Designing a minibinder against a UbiC-associated domain

The target is a UbiC transcription regulator-associated domain-containing protein from Erysipelotrichaceae.

Target sequence: MNMEDVHIVKELDKFSSVTHAIRAQGLHFSYKILICEVQEANRRISKQLGLSLASKVFCLKKIRIVEGKPRSIETTYVDYRKVPGIEKHDFTDQSFYDKIKELYGLESTKSEEEIFIVEANEEEKEILELQEDDNEVLLIKGKAYTDNDVSPLEYFELIAIPSFYRFRSVMPYE

Starting binder: MLRHMRPLIPGPNRDGQYNPESRAYLNRETGRVYSLRTLSRRFPDEARAEGYESVEAYLEALEEAQ

The predicted pose of the binder on its target:
Amino acid sequence: MNMEDVHIVKELDKFSSVTHAIRAQGLHFSYKILICEVQEANRRISKQLGLSLASKVFCLKKIRIVEGKPRSIETTYVDYRKVPGIEKHDFTDQSFYDKIKELYGLESTKSEEEIFIVEANEEEKEILELQEDDNEVLLIKGKAYTDNDVSPLEYFELIAIPSFYRFRSVMPYE
Amino acid sequence: MLRHMRPLIPGPNRDGQYNPESRAYLNRETGRVYSLRTLSRRFPDEARAEGYESVEAYLEALEEAQ
Repeated sequence: MNMEDVHIVKELDKFSSVTHAIRAQGLHFSYKILICEVQEANRRISKQLGLSLASKVFCLKKIRIVEGKPRSIETTYVDYRKVPGIEKHDFTDQSFYDKIKELYGLESTKSEEEIFIVEANEEEKEILELQEDDNEVLLIKGKAYTDNDVSPLEYFELIAIPSFYRFRSVMPYE
Repeated sequence: MLRHMRPLIPGPNRDGQYNPESRAYLNRETGRVYSLRTLSRRFPDEARAEGYESVEAYLEALEEAQ
């Protein structure tokens, strides 16, 4: 079984959407929405967004299914003060990023990402249909910014099948 | 395979813990990311052919030689 037949390439020196990369290869994908709601930020999320503990955040958590198989769990958190009312929309068929640009004029211009391998928890094993002997997942943590802010617009976490993502980098100092 | 691996910076996992077997390596030729555990499971013979007792030892030597 060649697990690497279905993958996308993420350029580390240039932002490129996962949706665009999937479609450029003629692949089909869909989402299953797990969370779309306003929450109070816990310590981890408030630190990442530069907010006070328990500040309101919008949380969107979804499963990306590519060619009929779940490939990633994608979670984003946004300071709710920037996106009041966003939770009333359904993002199964609507782009979150297009909607916040349309409604609030928000568009990210910079991102910072960290890449890890971690052991999947039980929920992630179930959602991603992991086999017992291959329970490691890619964890990407990231923050995205608009031009005018020192604080992030968005903090996101992506849990993914490791073979689904390939990274190309221009390693700028090495 | 192993010759192309570059270690990514280790840091705390989502639980604030470090697990050395989960240390991530980027394959510079393919762009794929692997853990040390997976590399040790899949490619022990490559390390042995180079004269090392383990994949970890071989990767450490490659890092030092760079």

All structures and binding changes here come from computer prediction, not laboratory measurement.

The first trial, Pro12Lys, changes a binder loop residue that grazes target Phe116. Should it improve binding, or is it a liability?

Prediction: It improves binding, and the variant becomes the incumbent. Lys12 rests against Phe116, probably helped by its long hydrocarbon stem. Elsewhere, binder Arg41 gains a hydrogen bond to target Asp133's backbone, and binder Arg42 a salt bridge with target Asp134.

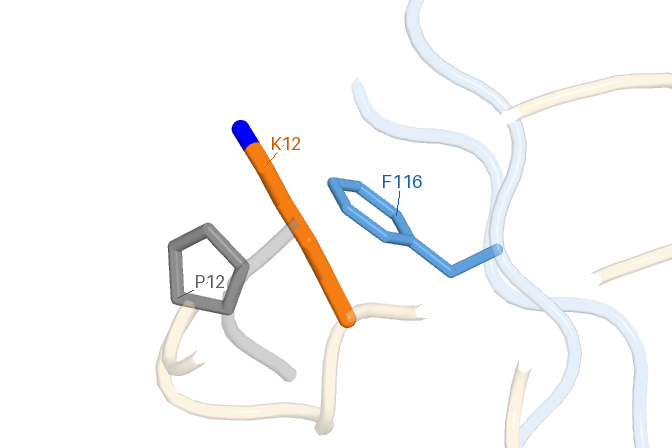
Pro12Lys beside Phe116, with the old side chain gray, the new one orange and target residues blue. Only one of the repeated predictions is pictured each time, with dashes for its possible hydrogen bonds; the discussion ignores those that don't recur across predictions.

Tyr34Arg alters a third-strand residue that brushes target Ile117. Would you expect it to hurt binding?

Prediction: Yes, binding suffers, and the incumbent stays. Arg34 finds no salt bridge, and the Asp133 and Asp134 contacts disappear. Binder Arg32 now presses against target Arg166, so repulsion between like charges may contribute.

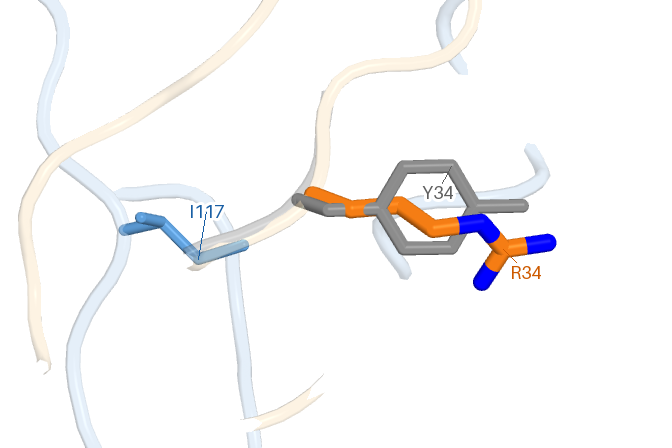
Tyr34Arg near target Ile117.

Next comes Ile9Phe + Ser22Leu + Arg32Glu + Tyr34Arg. First-strand Ile9 lies against target Ile115, while loop Ser22 and Tyr34 skim Ile117. Third-strand Arg32 pairs with target Glu4 and meets Pro162 and Ser163. How does predicted affinity change?

Prediction: It rises, and all four replacements are carried forward. Phe9 and Leu22 keep their predecessors' contacts, and Glu32 gives up the Glu4 pairing. Arg34 now bridges to target Asp134 and Glu136 and leans on Pro162, though binder Arg37 loses its Glu136 bridge. Removing the positive charge at 32 may let Arg34 settle, but no single replacement can take the credit.

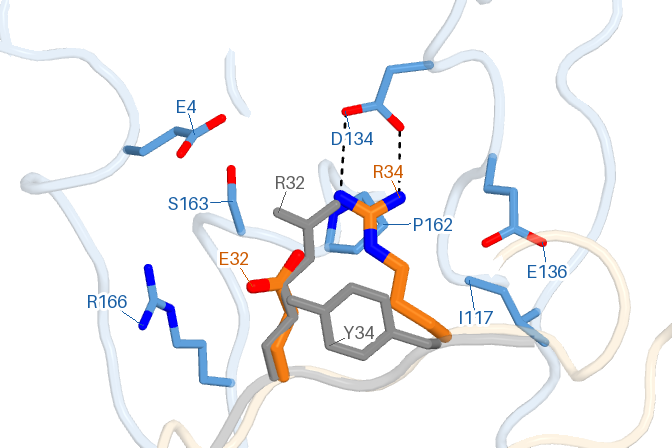
Arg32Glu + Tyr34Arg among target residues including Asp134, Glu136, Pro162 and Arg166.

Gln17Glu adds charge to a binder loop position with no lasting target contact. Is it likely to be harmful?

Prediction: No, likely neutral, and it is not kept. Glu17 also has no partner, which probably explains the indifference.

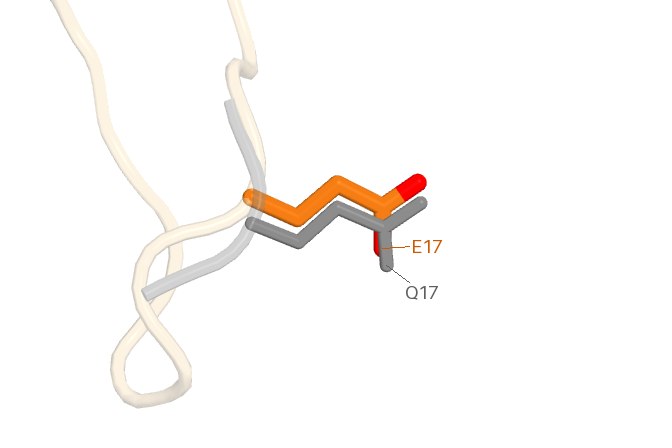
Gln17Glu, with no target residue close enough to draw.

Pro7Asp changes a first-strand residue that makes no steady contact with the target. What is the expected outcome?

Prediction: Probably unchanged binding, so Pro7 remains. Asp7 stays clear of the target too, apparently leaving its charge little to act on.

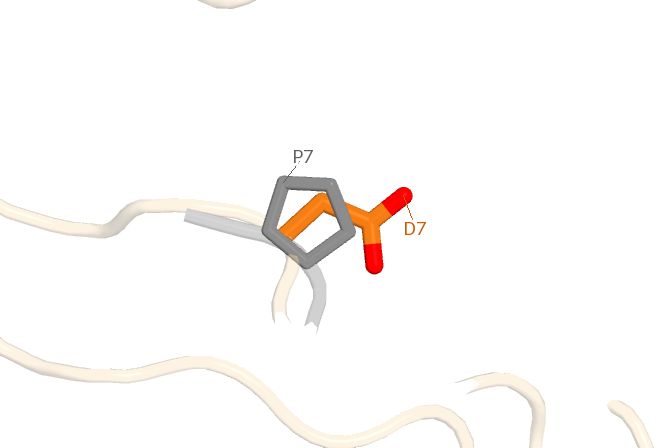
Pro7Asp, with no target residue near enough to show.

Consider Leu8Ala + Ala24Met + Glu32Met + Gln66Arg. First-strand Leu8 touches target Leu12, second-strand Ala24 grazes Ile117, Glu32 meets Pro162 and Ser163, and terminal Gln66 rests on Tyr173. Is the set a predicted improvement or a liability?

Prediction: It is a liability, and is dropped. Ala8 and Arg66 lose contact, Met24 spreads across target Ile115, Phe116 and Ile117, and Met32 meets Ser163 and Arg166. Binder Arg34 loses its salt bridges, which may outweigh the added packing and Arg37's restored bridge to Glu136.

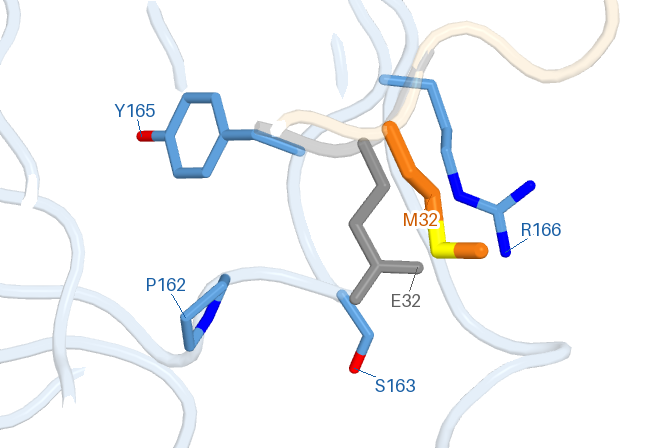
Glu32Met with target Pro162, Ser163, Tyr165 and Arg166.

Now take Arg6Trp + Phe9Trp + Lys12Gln + Ser35Arg. First-strand Arg6 lies on target Met171, Phe9 on Ile115 and Lys12 on Phe116. Third-strand Ser35 sits against Ile117 and hydrogen-bonds to Glu136. Before ordering this variant, should we expect binding to suffer?

Prediction: Yes, badly, so the incumbent stands. Trp6 keeps Met171, but Trp9 loses contact and Gln12 only skims the surface. Arg35 forms a salt bridge with Glu136, while binder Arg37 loses one with target Glu119. Weaker packing at 9 and 12, or crowding at 35, could be responsible.

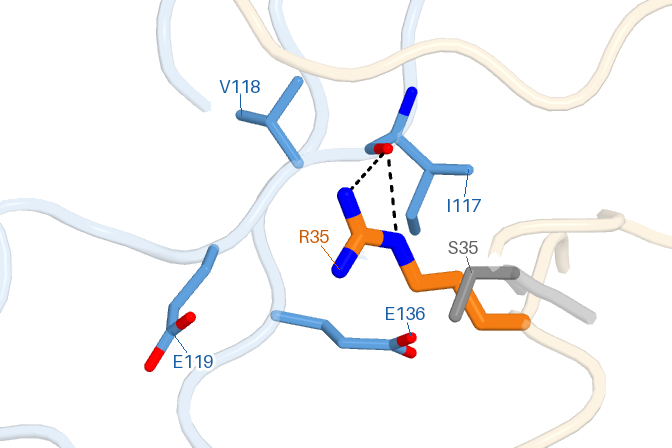
Ser35Arg with target Ile117, Val118, Glu119 and Glu136.

Arg28Val replaces a binder loop residue in faint contact with target Tyr173. What happens to predicted affinity?

Prediction: It holds steady, and Arg28 stays. Val28 has no stable contact, suggesting that the original touch matters little.

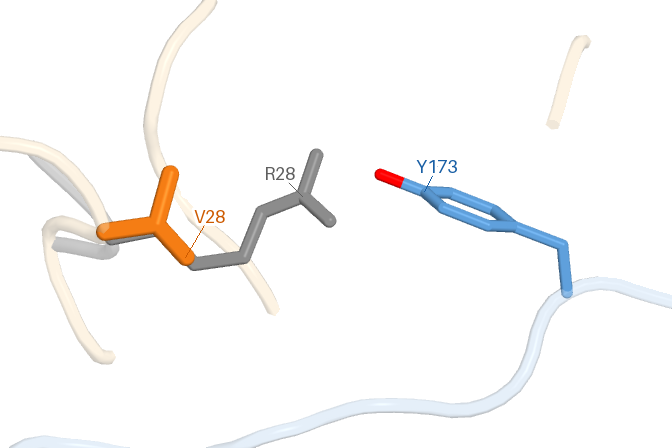
Arg28Val near target Tyr173.

In Phe9Leu + Val33Asp + Ser35Arg + Arg37His, Phe9 starts against target Ile115 and third-strand Val33 against Leu138 and Phe167. Ser35 bonds to Glu136, and Arg37, in the first helix, pairs with Glu119. Is harm likely?

Prediction: Yes, severe harm, and nothing is kept. No reliable bound arrangement emerges, so the new contacts are unknown. Putting charged Asp33 against hydrophobic residues is plausibly costly, though the other replacements may share the blame.

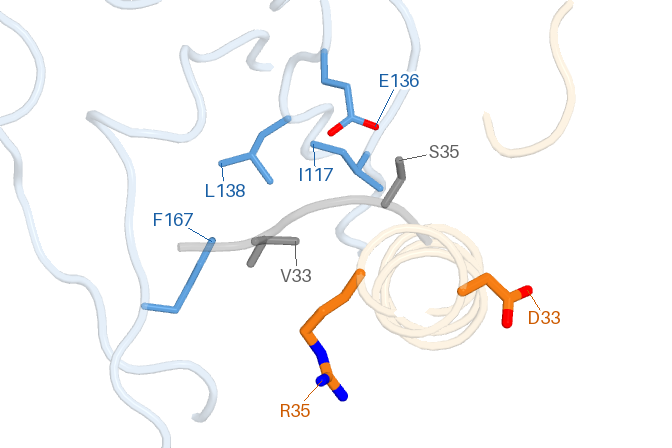
Val33Asp + Ser35Arg drawn on the incumbent's pose, with target Ile117, Glu136, Leu138 and Phe167.

Ser35Arg by itself replaces the small residue that nestles against target Ile117 and hydrogen-bonds to Glu136. What outcome do you expect?

Prediction: Probably greatly diminished binding, so Ser35 is retained. The variant has no dependable placement on the target. Arginine's charge suits Glu136, but its bulk probably fits poorly here, which could also help explain both earlier combinations containing it.

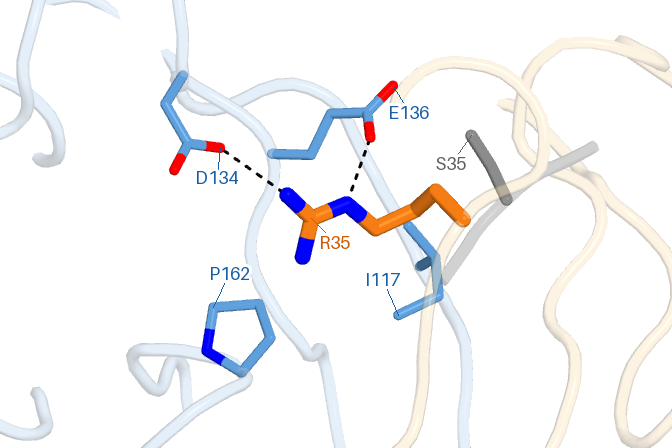
Ser35Arg with target Ile117, Asp134, Glu136 and Pro162.

Arg41Lys changes a first-helix residue that hydrogen-bonds to the backbone of target Asp133. Should this help binding or hinder it?

Prediction: Neither; it is neutral and is set aside. Lys41 keeps the positive charge but only brushes Asp133, so the hydrogen bond seems dispensable.

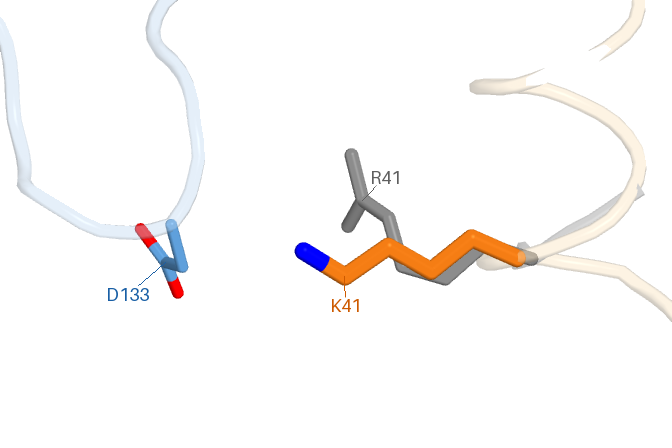
Arg41Lys beside target Asp133.

Leu8Ala, alone this time, trims the first-strand side chain lying against target Leu12. Is it expected to hurt binding?

Prediction: No, it helps, and this variant becomes the incumbent. Ala8 makes no steady contact, but binder Phe9 now reaches Leu12 and binder Ala24 settles onto Ile117. The smaller residue may let these neighbours fit more closely. The earlier setback involving Leu8Ala therefore probably arose from its companions.

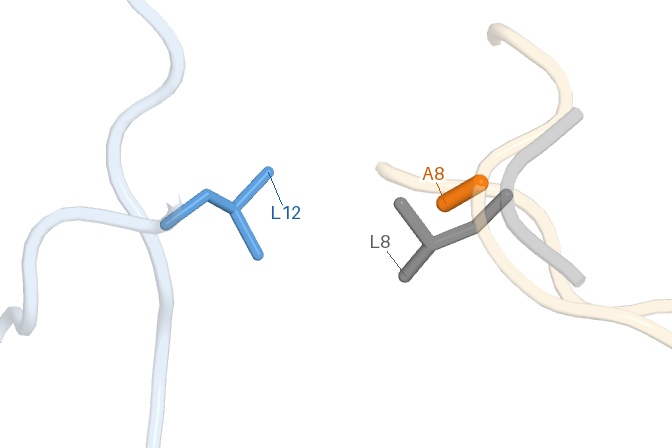
Leu8Ala near target Leu12.

Turn to Glu32Tyr + Arg34Glu + Arg37Gln + Arg42Gln. Glu32 meets target Pro162 and Ser163, Arg34 bridges to Asp134 and Glu136, Arg37 grazes Glu119, and first-helix Arg42 pairs with Asp134. Which way does predicted affinity move?

Prediction: It falls, leaving the incumbent in place. Tyr32 hydrogen-bonds to target Arg166 and Gln37 to Glu136, but Glu34 and Gln42 form no salt bridges. The binder shifts, and its Val33 loses Leu138. Stripping positive charge from beside an acidic patch is a likely cause.

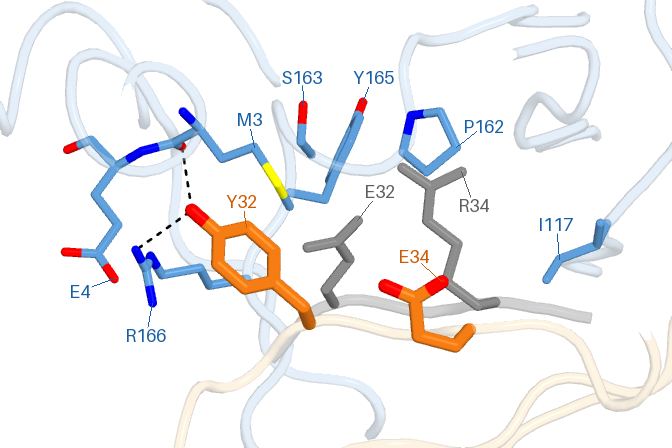
Glu32Tyr + Arg34Glu among target residues including Glu4, Ile117, Ser163 and Arg166.

Phe9Met + Gly31Arg + Val33Ala + Arg37Gln involves Phe9 on target Leu12 and Ile115, Val33 on Leu138 and Phe167, and Arg37 near Glu119. Third-strand Gly31 hydrogen-bonds to Phe167, backbone to backbone. Is this likely to be harmful?

Prediction: Yes, very harmful, and it is discarded. No trustworthy complex emerges. Arg31 may obstruct the backbone pairing and Ala33 may leave a hydrophobic gap, but neither is tested separately.

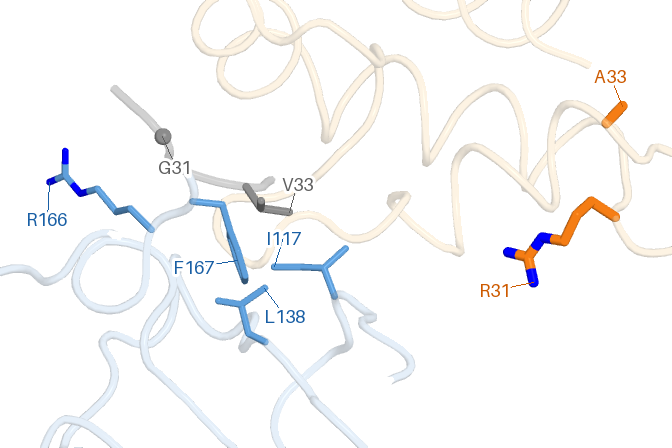
Val33Ala + Gly31Arg drawn on the incumbent's pose, with target Ile117, Leu138, Arg166 and Phe167.

Phe9Leu alone removes the aromatic ring touching target Leu12 and Ile115. What is the expected result?

Prediction: Probably diminished binding, so Phe9 stays. Leu9 touches Ile115 and Phe116 but misses Leu12, and binder Ser35 comes off Ile117. Phenylalanine's shape seems to span this patch better.

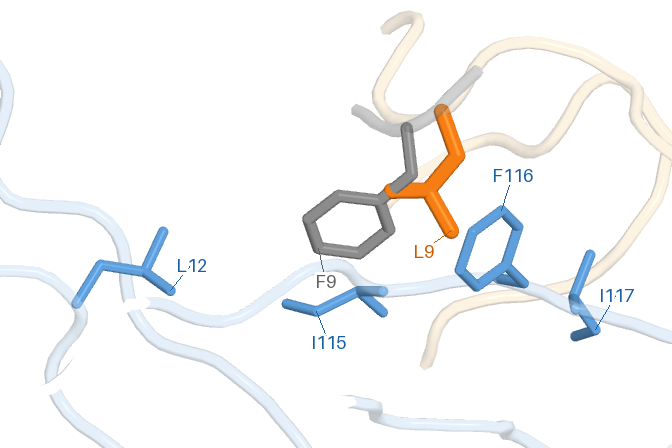
Phe9Leu with target Leu12, Ile115, Phe116 and Ile117.

Consider Leu22Asp + Leu26Thr + Arg34Tyr + Thr38Asn. Leu22 skims target Ile117 and Val118, and second-strand Leu26 skims Phe167 and Ser169. Arg34 bridges to Asp134 and Glu136, and first-helix Thr38 hydrogen-bonds to Glu136. Is this a predicted gain or a liability?

Prediction: It is a large liability, and is not adopted. Asp22 and Thr26 make only faint contact, and Asn38 keeps the hydrogen bond. Tyr34 cannot form the salt bridges, and although binder Arg37 gains one with Glu136, Phe9 leaves Leu12 and Ala24 leaves Ile117. These losses probably add up.

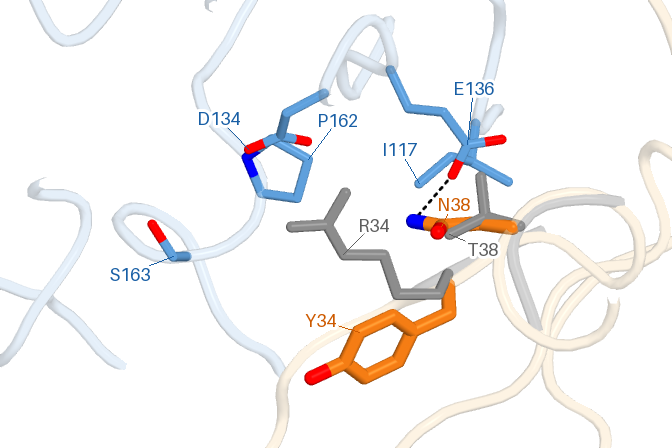
Arg34Tyr + Thr38Asn with target Ile117, Asp134, Glu136, Pro162 and Ser163.

The best design overall carries Leu8Ala + Ile9Phe + Pro12Lys + Ser22Leu + Arg32Glu + Tyr34Arg. It is predicted to bind far better than the starting binder, with a confidently modelled interface.

Final binder: MLRHMRPAFPGKNRDGQYNPELRAYLNRETGEVRSLRTLSRRFPDEARAEGYESVEAYLEALEEAQ

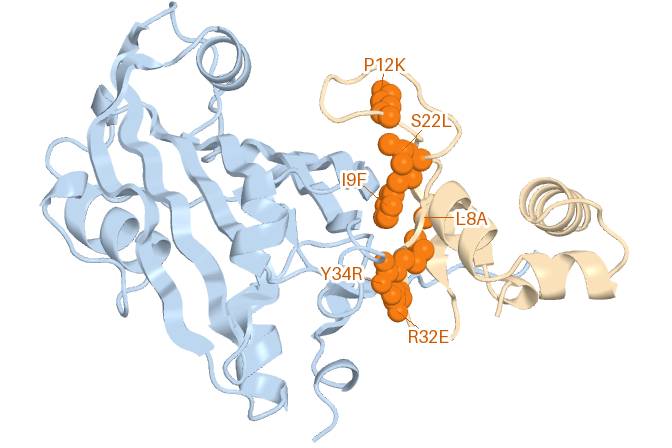
The final complex, target pale blue and binder pale orange, with side chains that differ from the start as orange spheres.

So what does this target want? The predictions favor a binder anchored by its third strand, with Gly31 pairing to target Phe167's backbone, hydrophobic Val33 against Leu138 and Phe167, and small, polar Ser35 between Ile117 and Glu136. Alongside, they favor Phe9 on target Leu12 and Ile115, a small neighbour at binder position 8, and Lys12 on Phe116.

The target's acidic residues suit positive or hydrogen-bonding partners. Binder Arg34 and Arg42 serve Asp134, Arg34 and Thr38 serve Glu136, and Arg14, never varied, serves Glu124. Arg34 pays off only in company, apparently with Glu32 nearby. Binder positions 7, 17, 28 and 41 tolerate the replacements tried.

The predictions argue against arginine at 35 and leucine at 9. On the less direct evidence of combined replacements, they also discourage bulk at 31, a charged or smaller residue at 33, and giving up Arg34's salt bridges.